Q: The target is a gas vesicle protein from Streptomycetaceae: MIPTLITLPRTAADEIGPRRPGAIYQNADGRFEVLALITDSREAAQLLRRDSARWAVIVRDTLRPDGQPFAVGSVWTTSDYLLREGRPAYTQAA

The starting nanobody is: EVQLVESGGGVVQPGRSLRLSCAASGFTISDYWMHWVRQAPGKGLEWIGNINDDGNTNYNPSLKSLVTISRDDSTNTLYLQMNSLRAEDTAIYYCARAEPLDDDGHRHNRFAYWGKGTLVTVSS

In silico complex, binder last:
Amino acid sequence: MIPTLITLPRTAADEIGPRRPGAIYQNADGRFEVLALITDSREAAQLLRRDSARWAVIVRDTLRPDGQPFAVGSVWTTSDYLLREGRPAYTQAA
Amino acid sequence: EVQLVESGGGVVQPGRSLRLSCAASGFTISDYWMHWVRQAPGKGLEWIGNINDDGNTNYNPSLKSLVTISRDDSTNTLYLQMNSLRAEDTAIYYCARAEPLDDDGHRHNRFAYWGKGTLVTVSS
């Protein structure tokens, strides 16, 4: 039985894909560890500096040992590769 | 020379509060985005939150009700207040300096500076 994933609205969950805290994924831009999911739209907009943002993923580049945390808002596509599963999302919708 | 030194960690009972400090030198903390990140034993990094150069804060929603980030520009010190601590909050806590992202998110920052970390153990 799949644990209940009630942590995200369905639209955001589809767009974020499998990115969960602790996950590692790769795409053409690099290899990233997921540090947090941000689902408050005001905070997401601030972190991405985009008024239209509704969510953000906080990541760090794992190919750089001193890589800084930063926010991404890119939708998960077939060009993204999950390399390590994260923990189940524990963020709850308000 | 840029340095970040975390302090305030230690052993604390569940339910208690703790404030961590990150003393910065070699730069002015209000010019940068400052982050708190933690790593529990055997686990990956977890982002706690940040304070932007304009003073606005953002938090990991899993921790938002338990933590507060602030800074004191006169002492060049970043703080993390943690309340209602739980065993799962046992971790090494790091502060990190990052540059603000540009308007389109294409900042090519070379490096963040990280502190050495301070250990918090929540144990009954």

A: Every structure and outcome here is computed by a prediction model, with nothing measured in a lab.

Q: Numbering each chain sequentially, what does H35F in the nanobody's CDR1 do?

A: It is predicted to be severely damaging. His35 rests against target Pro69, and with phenylalanine the binder cannot be placed reliably. The larger, nonpolar ring may fit poorly there. The starting design remains the template, the best so far and the basis for the next trial.

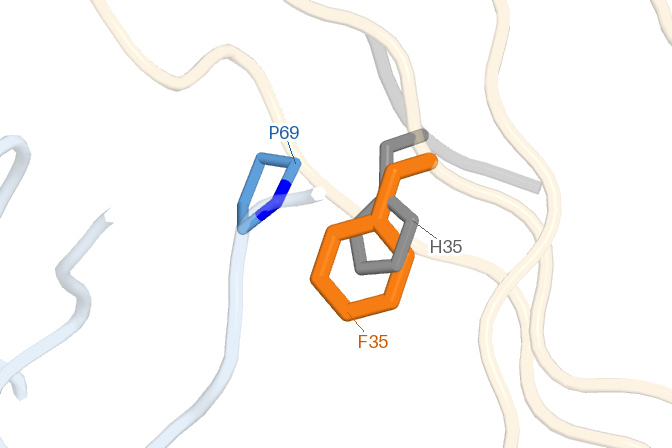
H35F beside target Pro69, with the old side chain gray, the new one orange and the target blue. Only one of the repeated predictions is pictured each time, with dashes for its possible hydrogen bonds; the text counts only contacts that most of the models share.

Q: What about N58I in CDR2 with H108G in CDR3?

A: This pair is predicted to bind far better and becomes the template. Like Asn58, Ile58 lies against Glu43, Gln46 and Leu47 on a target helix, though the hydrogen bond to Gln46 goes, as does binder Asn56's hold on that residue. Position 108 has no stable contact before or after. Hydrophobic packing on the helix may outweigh the lost bonds, but neither swap can be credited alone.

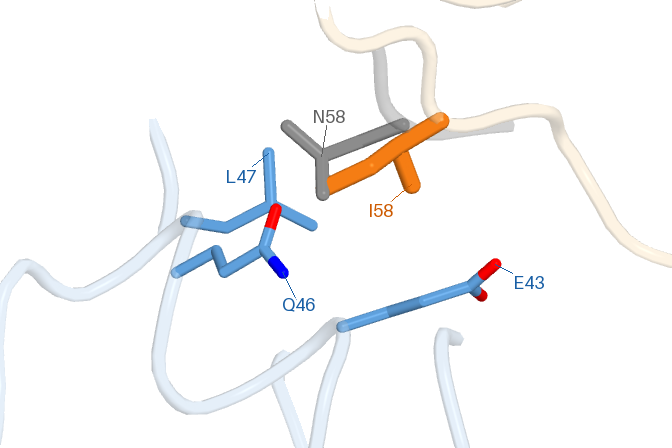
N58I with target Glu43, Gln46 and Leu47.

Q: How does R110E in CDR3 fare?

A: It is predicted to bind worse and is dropped. Arg110 only grazes target Asp66 and Gln68, whereas Glu110 forms a salt bridge with target Arg64. However, Asp66 loses its packing with binder Phe111 and its backbone hydrogen bond with binder Ala112, which seems to cost more than the bridge returns.

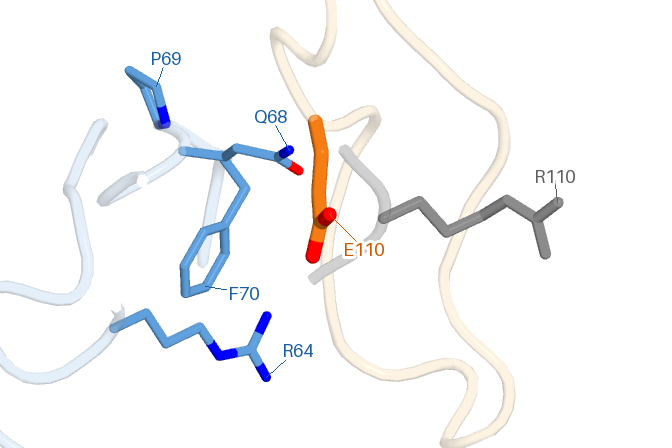
R110E with target Arg64, Gln68, Pro69 and Phe70, the old binder overlaid on the new pose.

Q: And F111R, next door?

A: That swap is predicted to be advantageous and joins the template. Phe111 sits against target Asp66, while Arg111 has no lasting contact, so the contacts don't explain the gain. A positive charge may simply suit the neighborhood of that acidic residue.

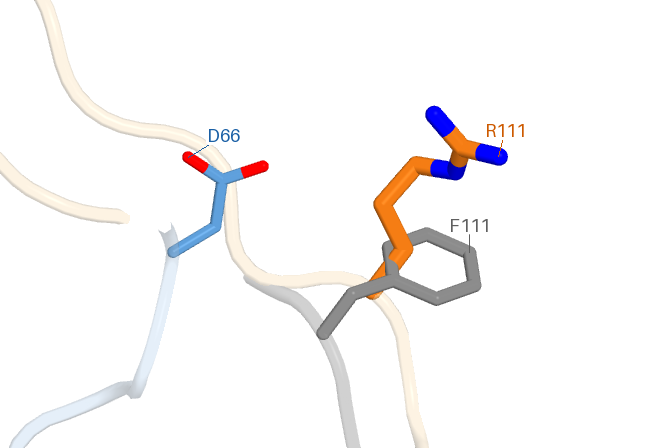
F111R near target Asp66.

Q: What happens with H35I, I58L and N109H, one in each CDR?

A: They are predicted to be highly damaging, so the template stands. There, His35 meets target Pro69, Ile58 meets the helix, and Asn109 brushes target Arg64. The variant has no dependable pose, leaving the responsible swap unclear.

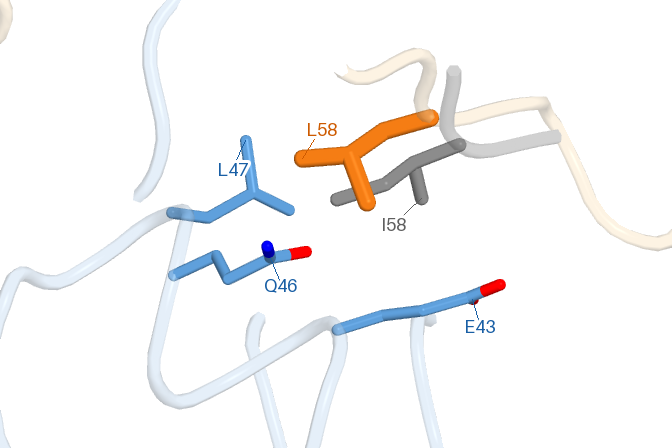
I58L with target Glu43, Gln46 and Leu47.

Q: What does A98R in CDR3 do?

A: It is predicted to bind much worse and is set aside. Ala98 tucks against target Gln68, but arginine only skims Leu47 and the target stretch from Gln68 to Ala71. Binder Pro61 also leaves target Ile6, and binder Arg107 leaves target Phe70. The spot probably lacks room for a long, charged side chain.

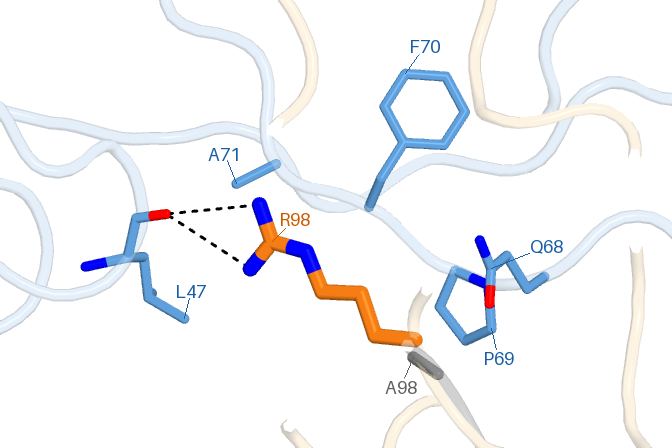
A98R among target Leu47, Gln68, Pro69, Phe70 and Ala71.

Q: How about N50Y in CDR2?

A: It is predicted to be tolerated, with no real change, and the template keeps Asn50. Tyrosine turns a glancing contact with target Leu47 into real packing, and binder Leu101 gains target Leu48 and Arg49. Binder Trp33 loses Leu47, though, so one aromatic ring may just replace another.

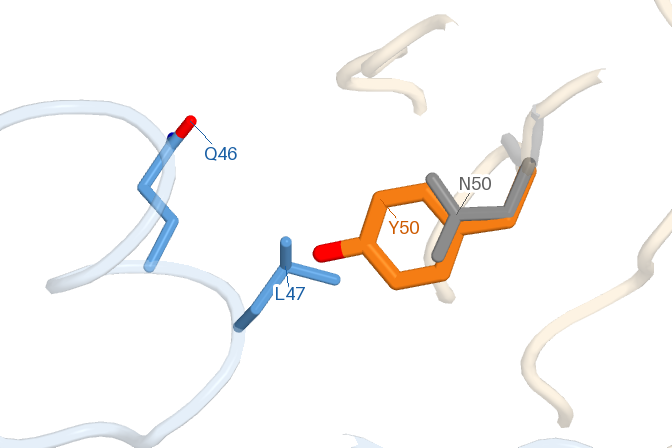
N50Y beside target Gln46 and Leu47.

Q: And E99I with D102Y, both in CDR3?

A: Together they are predicted to be damaging and are not kept. Position 99 goes from grazing target Gln68 to a backbone hydrogen bond with it, and Tyr102 leans on target Arg49, where Asp102 has no regular partner. Binder Arg107 loses target Phe70, but the contacts don't clearly account for the decline.

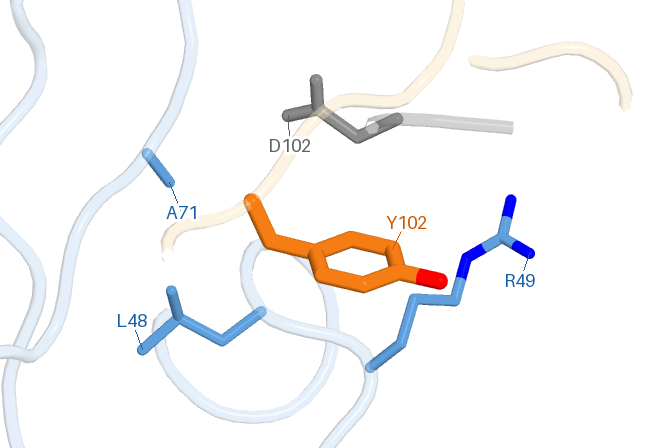
D102Y with target Leu48, Arg49 and Ala71, the old binder overlaid on the new pose.

Q: What comes of H35D with I58V?

A: This variant is predicted to bind worse, leaving the template as it is. Asp35 hardly reaches target Pro69, which histidine packs against. Val58 keeps target Glu43 and Leu47 but trades Gln46 for Ile38. Binder Pro61 and Arg107 lose packing, and binder Trp114 loses a hydrogen bond to target Gly67. Shorter side chains may fill these sites less well.

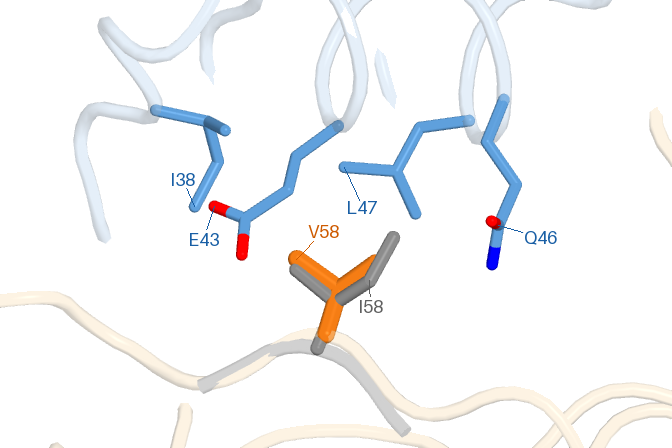
I58V with target Ile38, Glu43, Gln46 and Leu47.

Q: What about D102N alone?

A: The swap is predicted to be neutral and is not carried forward. Asp102 has no firm contact, and Asn102 only brushes target Leu48 and Ala71, so this charge seems unimportant. Binder Pro100 gains target Arg49, and binder Leu101 gains target Gln68 and Phe70, without evident benefit.

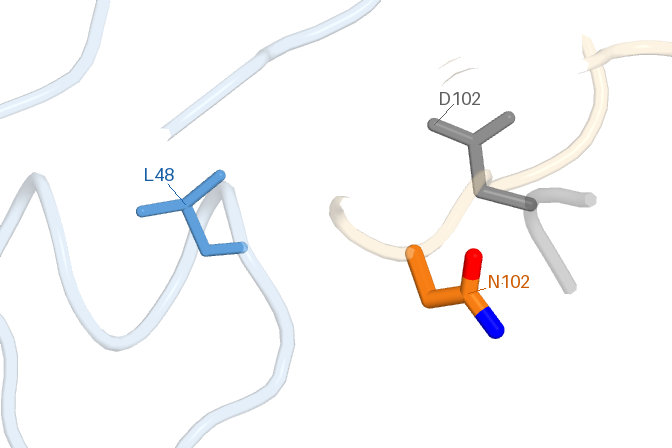
D102N near target Leu48, the old binder overlaid on the new pose.

Q: How do N56Q and Y59L in CDR2 do alongside E99R?

A: The trio is predicted to be tolerated, about level with the template, which stays. Positions 56 and 59 remain at the fringe of target Gln46 and Ile38, respectively. Arg99 gains a hydrogen bond to target Gln68, but through its backbone, which needs no particular side chain. Binder Arg110 pairs its backbone with Gln68 and takes over target Phe70 from binder Arg107, which moves to target Asp29.

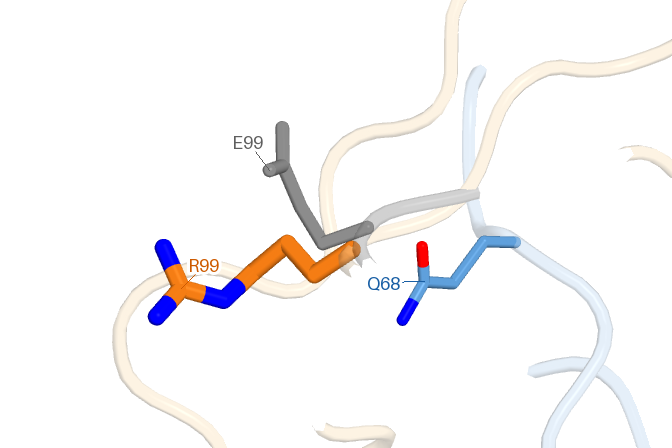
E99R beside target Gln68.

Q: And H35A with G108Y?

A: They are predicted to bind far worse and are discarded. Alanine loses histidine's contact with target Pro69, and binder Trp114 stops packing against target Asp66. Gly108 grazes target Arg64, while Tyr108 finds no stable partner. Uncovering Pro69 is a plausible cause, though the swaps aren't separated.

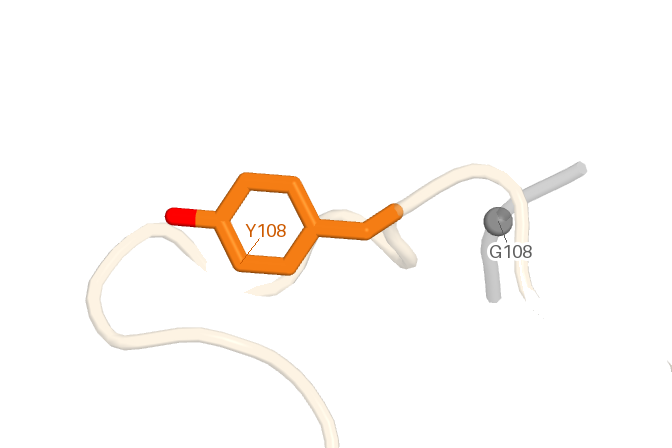
G108Y, the old binder overlaid on the new pose, with no target residue near enough to draw.

Q: What does I58K do?

A: It is predicted to be very damaging, so Ile58 stays. Isoleucine covers target Glu43, Gln46 and Leu47, whereas lysine yields no trustworthy pose. Although Glu43 could offer a salt bridge, this patch appears to prefer compact, nonpolar packing.

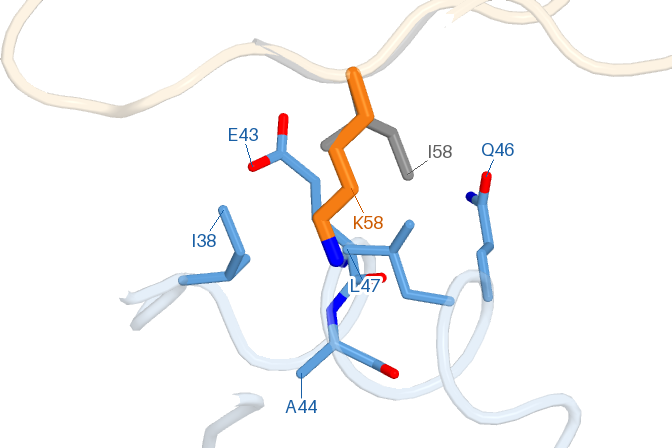
I58K overlaid on the earlier pose, with target Ile38, Glu43, Ala44, Gln46 and Leu47.

Q: What about W33F in CDR1 with I58V?

A: The pair is predicted to bind worse and is left behind. Trp33 spans target Leu47 and Arg49, but the smaller phenylalanine reaches only Arg49. Val58 again exchanges target Gln46 for Ile38. Either swap could thin the packing on the helix.

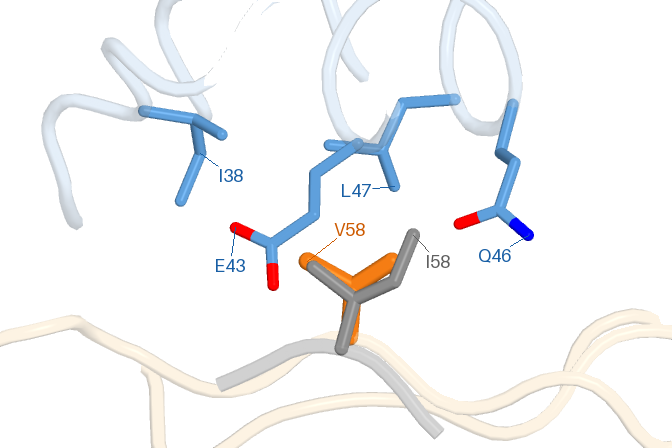
I58V beside target Ile38, Glu43, Gln46 and Leu47.

Q: How does a trial of A96W and D102Y in CDR3 turn out?

A: It is predicted to be strongly damaging, and the template holds. Neither original residue has a steady contact, nor does Tyr102. Trp96 presses on target Gly67, Gln68 and Pro69, while binder His35 loses Pro69 and binder Trp114 loses its packing and hydrogen bond with target Asp66. The bulky ring may displace better contacts.

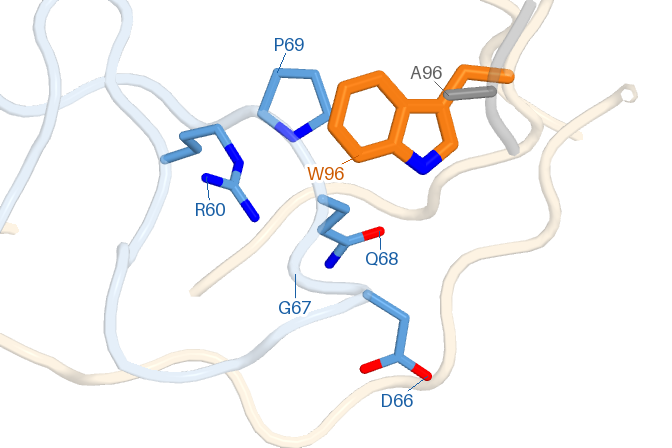
A96W with target Arg60, Asp66, Gly67, Gln68 and Pro69.

Q: And N50Y combined with P100D and G108Y in CDR3?

A: This set is predicted to bind worse and is not adopted. Light touches become packing between Tyr50 and target Leu47 and a salt bridge between Asp100 and target Arg49, while position 108 loses its brush with target Arg64. Since N50Y alone is tolerated and both G108Y variants decline, the loop may need glycine's flexibility, though P100D could contribute.

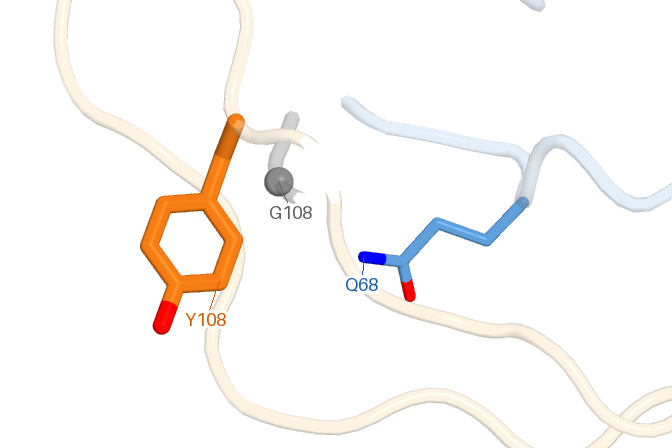
G108Y near target Gln68.

Q: What do L101P, D103Y and R107W in CDR3 do?

A: They are predicted to be advantageous, and all enter the template. Leu101 only grazes target Arg49, whereas Pro101 packs against it and adds a backbone hydrogen bond. Position 103 goes from no stable contact to brushing Arg49, and Trp107 gives up arginine's contact with target Phe70. Binder Gly108 and Asn109 gain hydrogen bonds to target Gln68 and Asp61, respectively. The loop may settle into a better shape, with no single swap shown to be responsible.

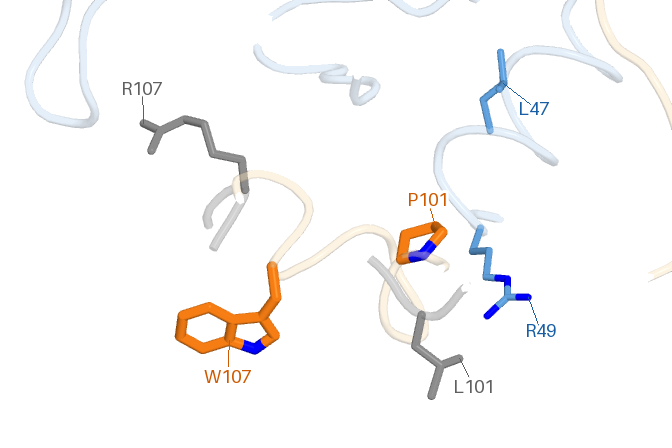
R107W and L101P with target Leu47 and Arg49, the old binder overlaid on the new pose.

Q: How about D104S with R111M in the same loop?

A: The pair is predicted to be damaging and is dropped. In this template, Asp104 forms a salt bridge with target Arg50, and Arg111 forms one with target Asp66. Both disappear, though methionine still lies against Asp66. The new hydrogen bonds from binder Gly108 and Asn109 go too, suggesting that charge pairing helps anchor the loop.

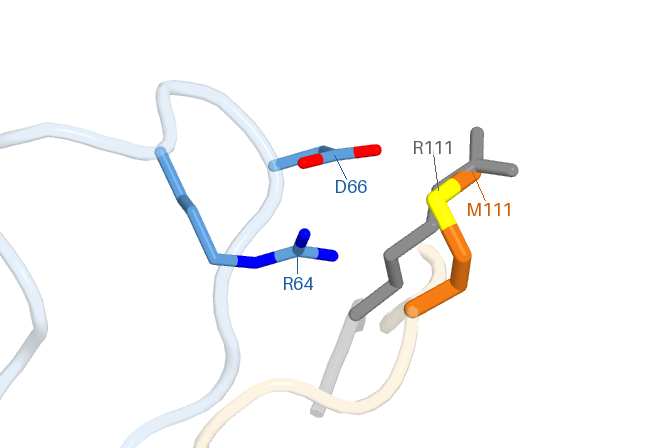
R111M with target Arg64 and Asp66.

Q: And H35M with D104S and R111S?

A: That variant is predicted to bind much worse, so the template is unchanged. Met35 still meets target Pro69, but the serines lose both salt bridges and the binder shifts. Despite some new contacts, its Leu45 and Trp47 lose backbone hydrogen bonds to target Glu33 and Leu35, and its Asp53 loses a salt bridge to target Arg49. Touching Pro69 is apparently not enough to hold the pose.

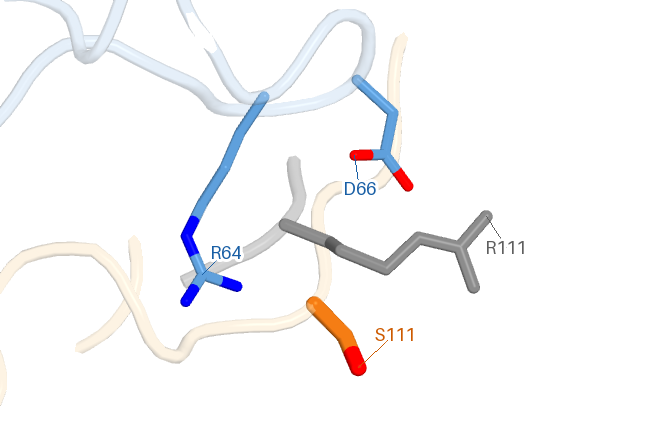
R111S with target Arg64 and Asp66.

Q: Which design ranks highest overall?

A: The one carrying N58I, L101P, D103Y, R107W, H108G and F111R, which has a confidently modelled interface and is predicted to bind far better than the start: EVQLVESGGGVVQPGRSLRLSCAASGFTISDYWMHWVRQAPGKGLEWIGNINDDGNTIYNPSLKSLVTISRDDSTNTLYLQMNSLRAEDTAIYYCARAEPPDYDGHWGNRRAYWGKGTLVTVSS

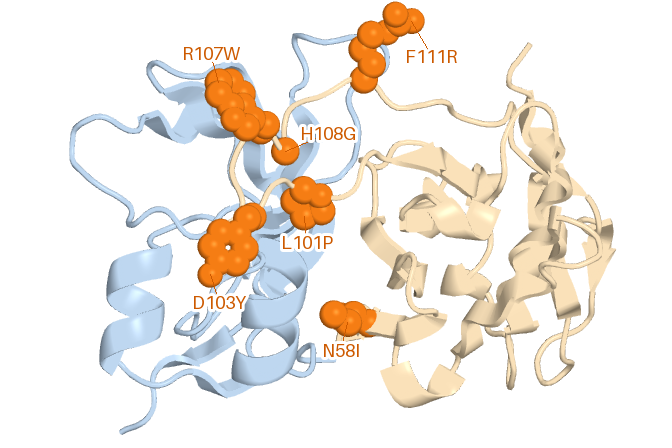
The whole final complex, target pale blue and binder pale orange, with side chains that differ from the start as orange spheres.

Q: What does this target want from a binder?

A: The predictions favor nonpolar packing on the target helix, with binder Ile58 and Trp33 against its Leu47. They also favor histidine at binder position 35 against target Pro69, and small residues at binder positions 96 and 98. The framework, never varied here, supplies Leu45 and Trp47 along a target strand and Trp114 against target Asp66 and Pro69.

In CDR3, they favor a loop that offers backbone hydrogen bonds, including through Pro101 and Gly108, along with matched charges: Asp104 for target Arg50 and Arg111 for target Asp66. They disfavor replacing binder His35, lysine at 58, bulk at 98 and probably 96, and glutamate at 110. A new contact tends not to help when it displaces the binder's existing hold on the target loop from Asp66 to Pro69.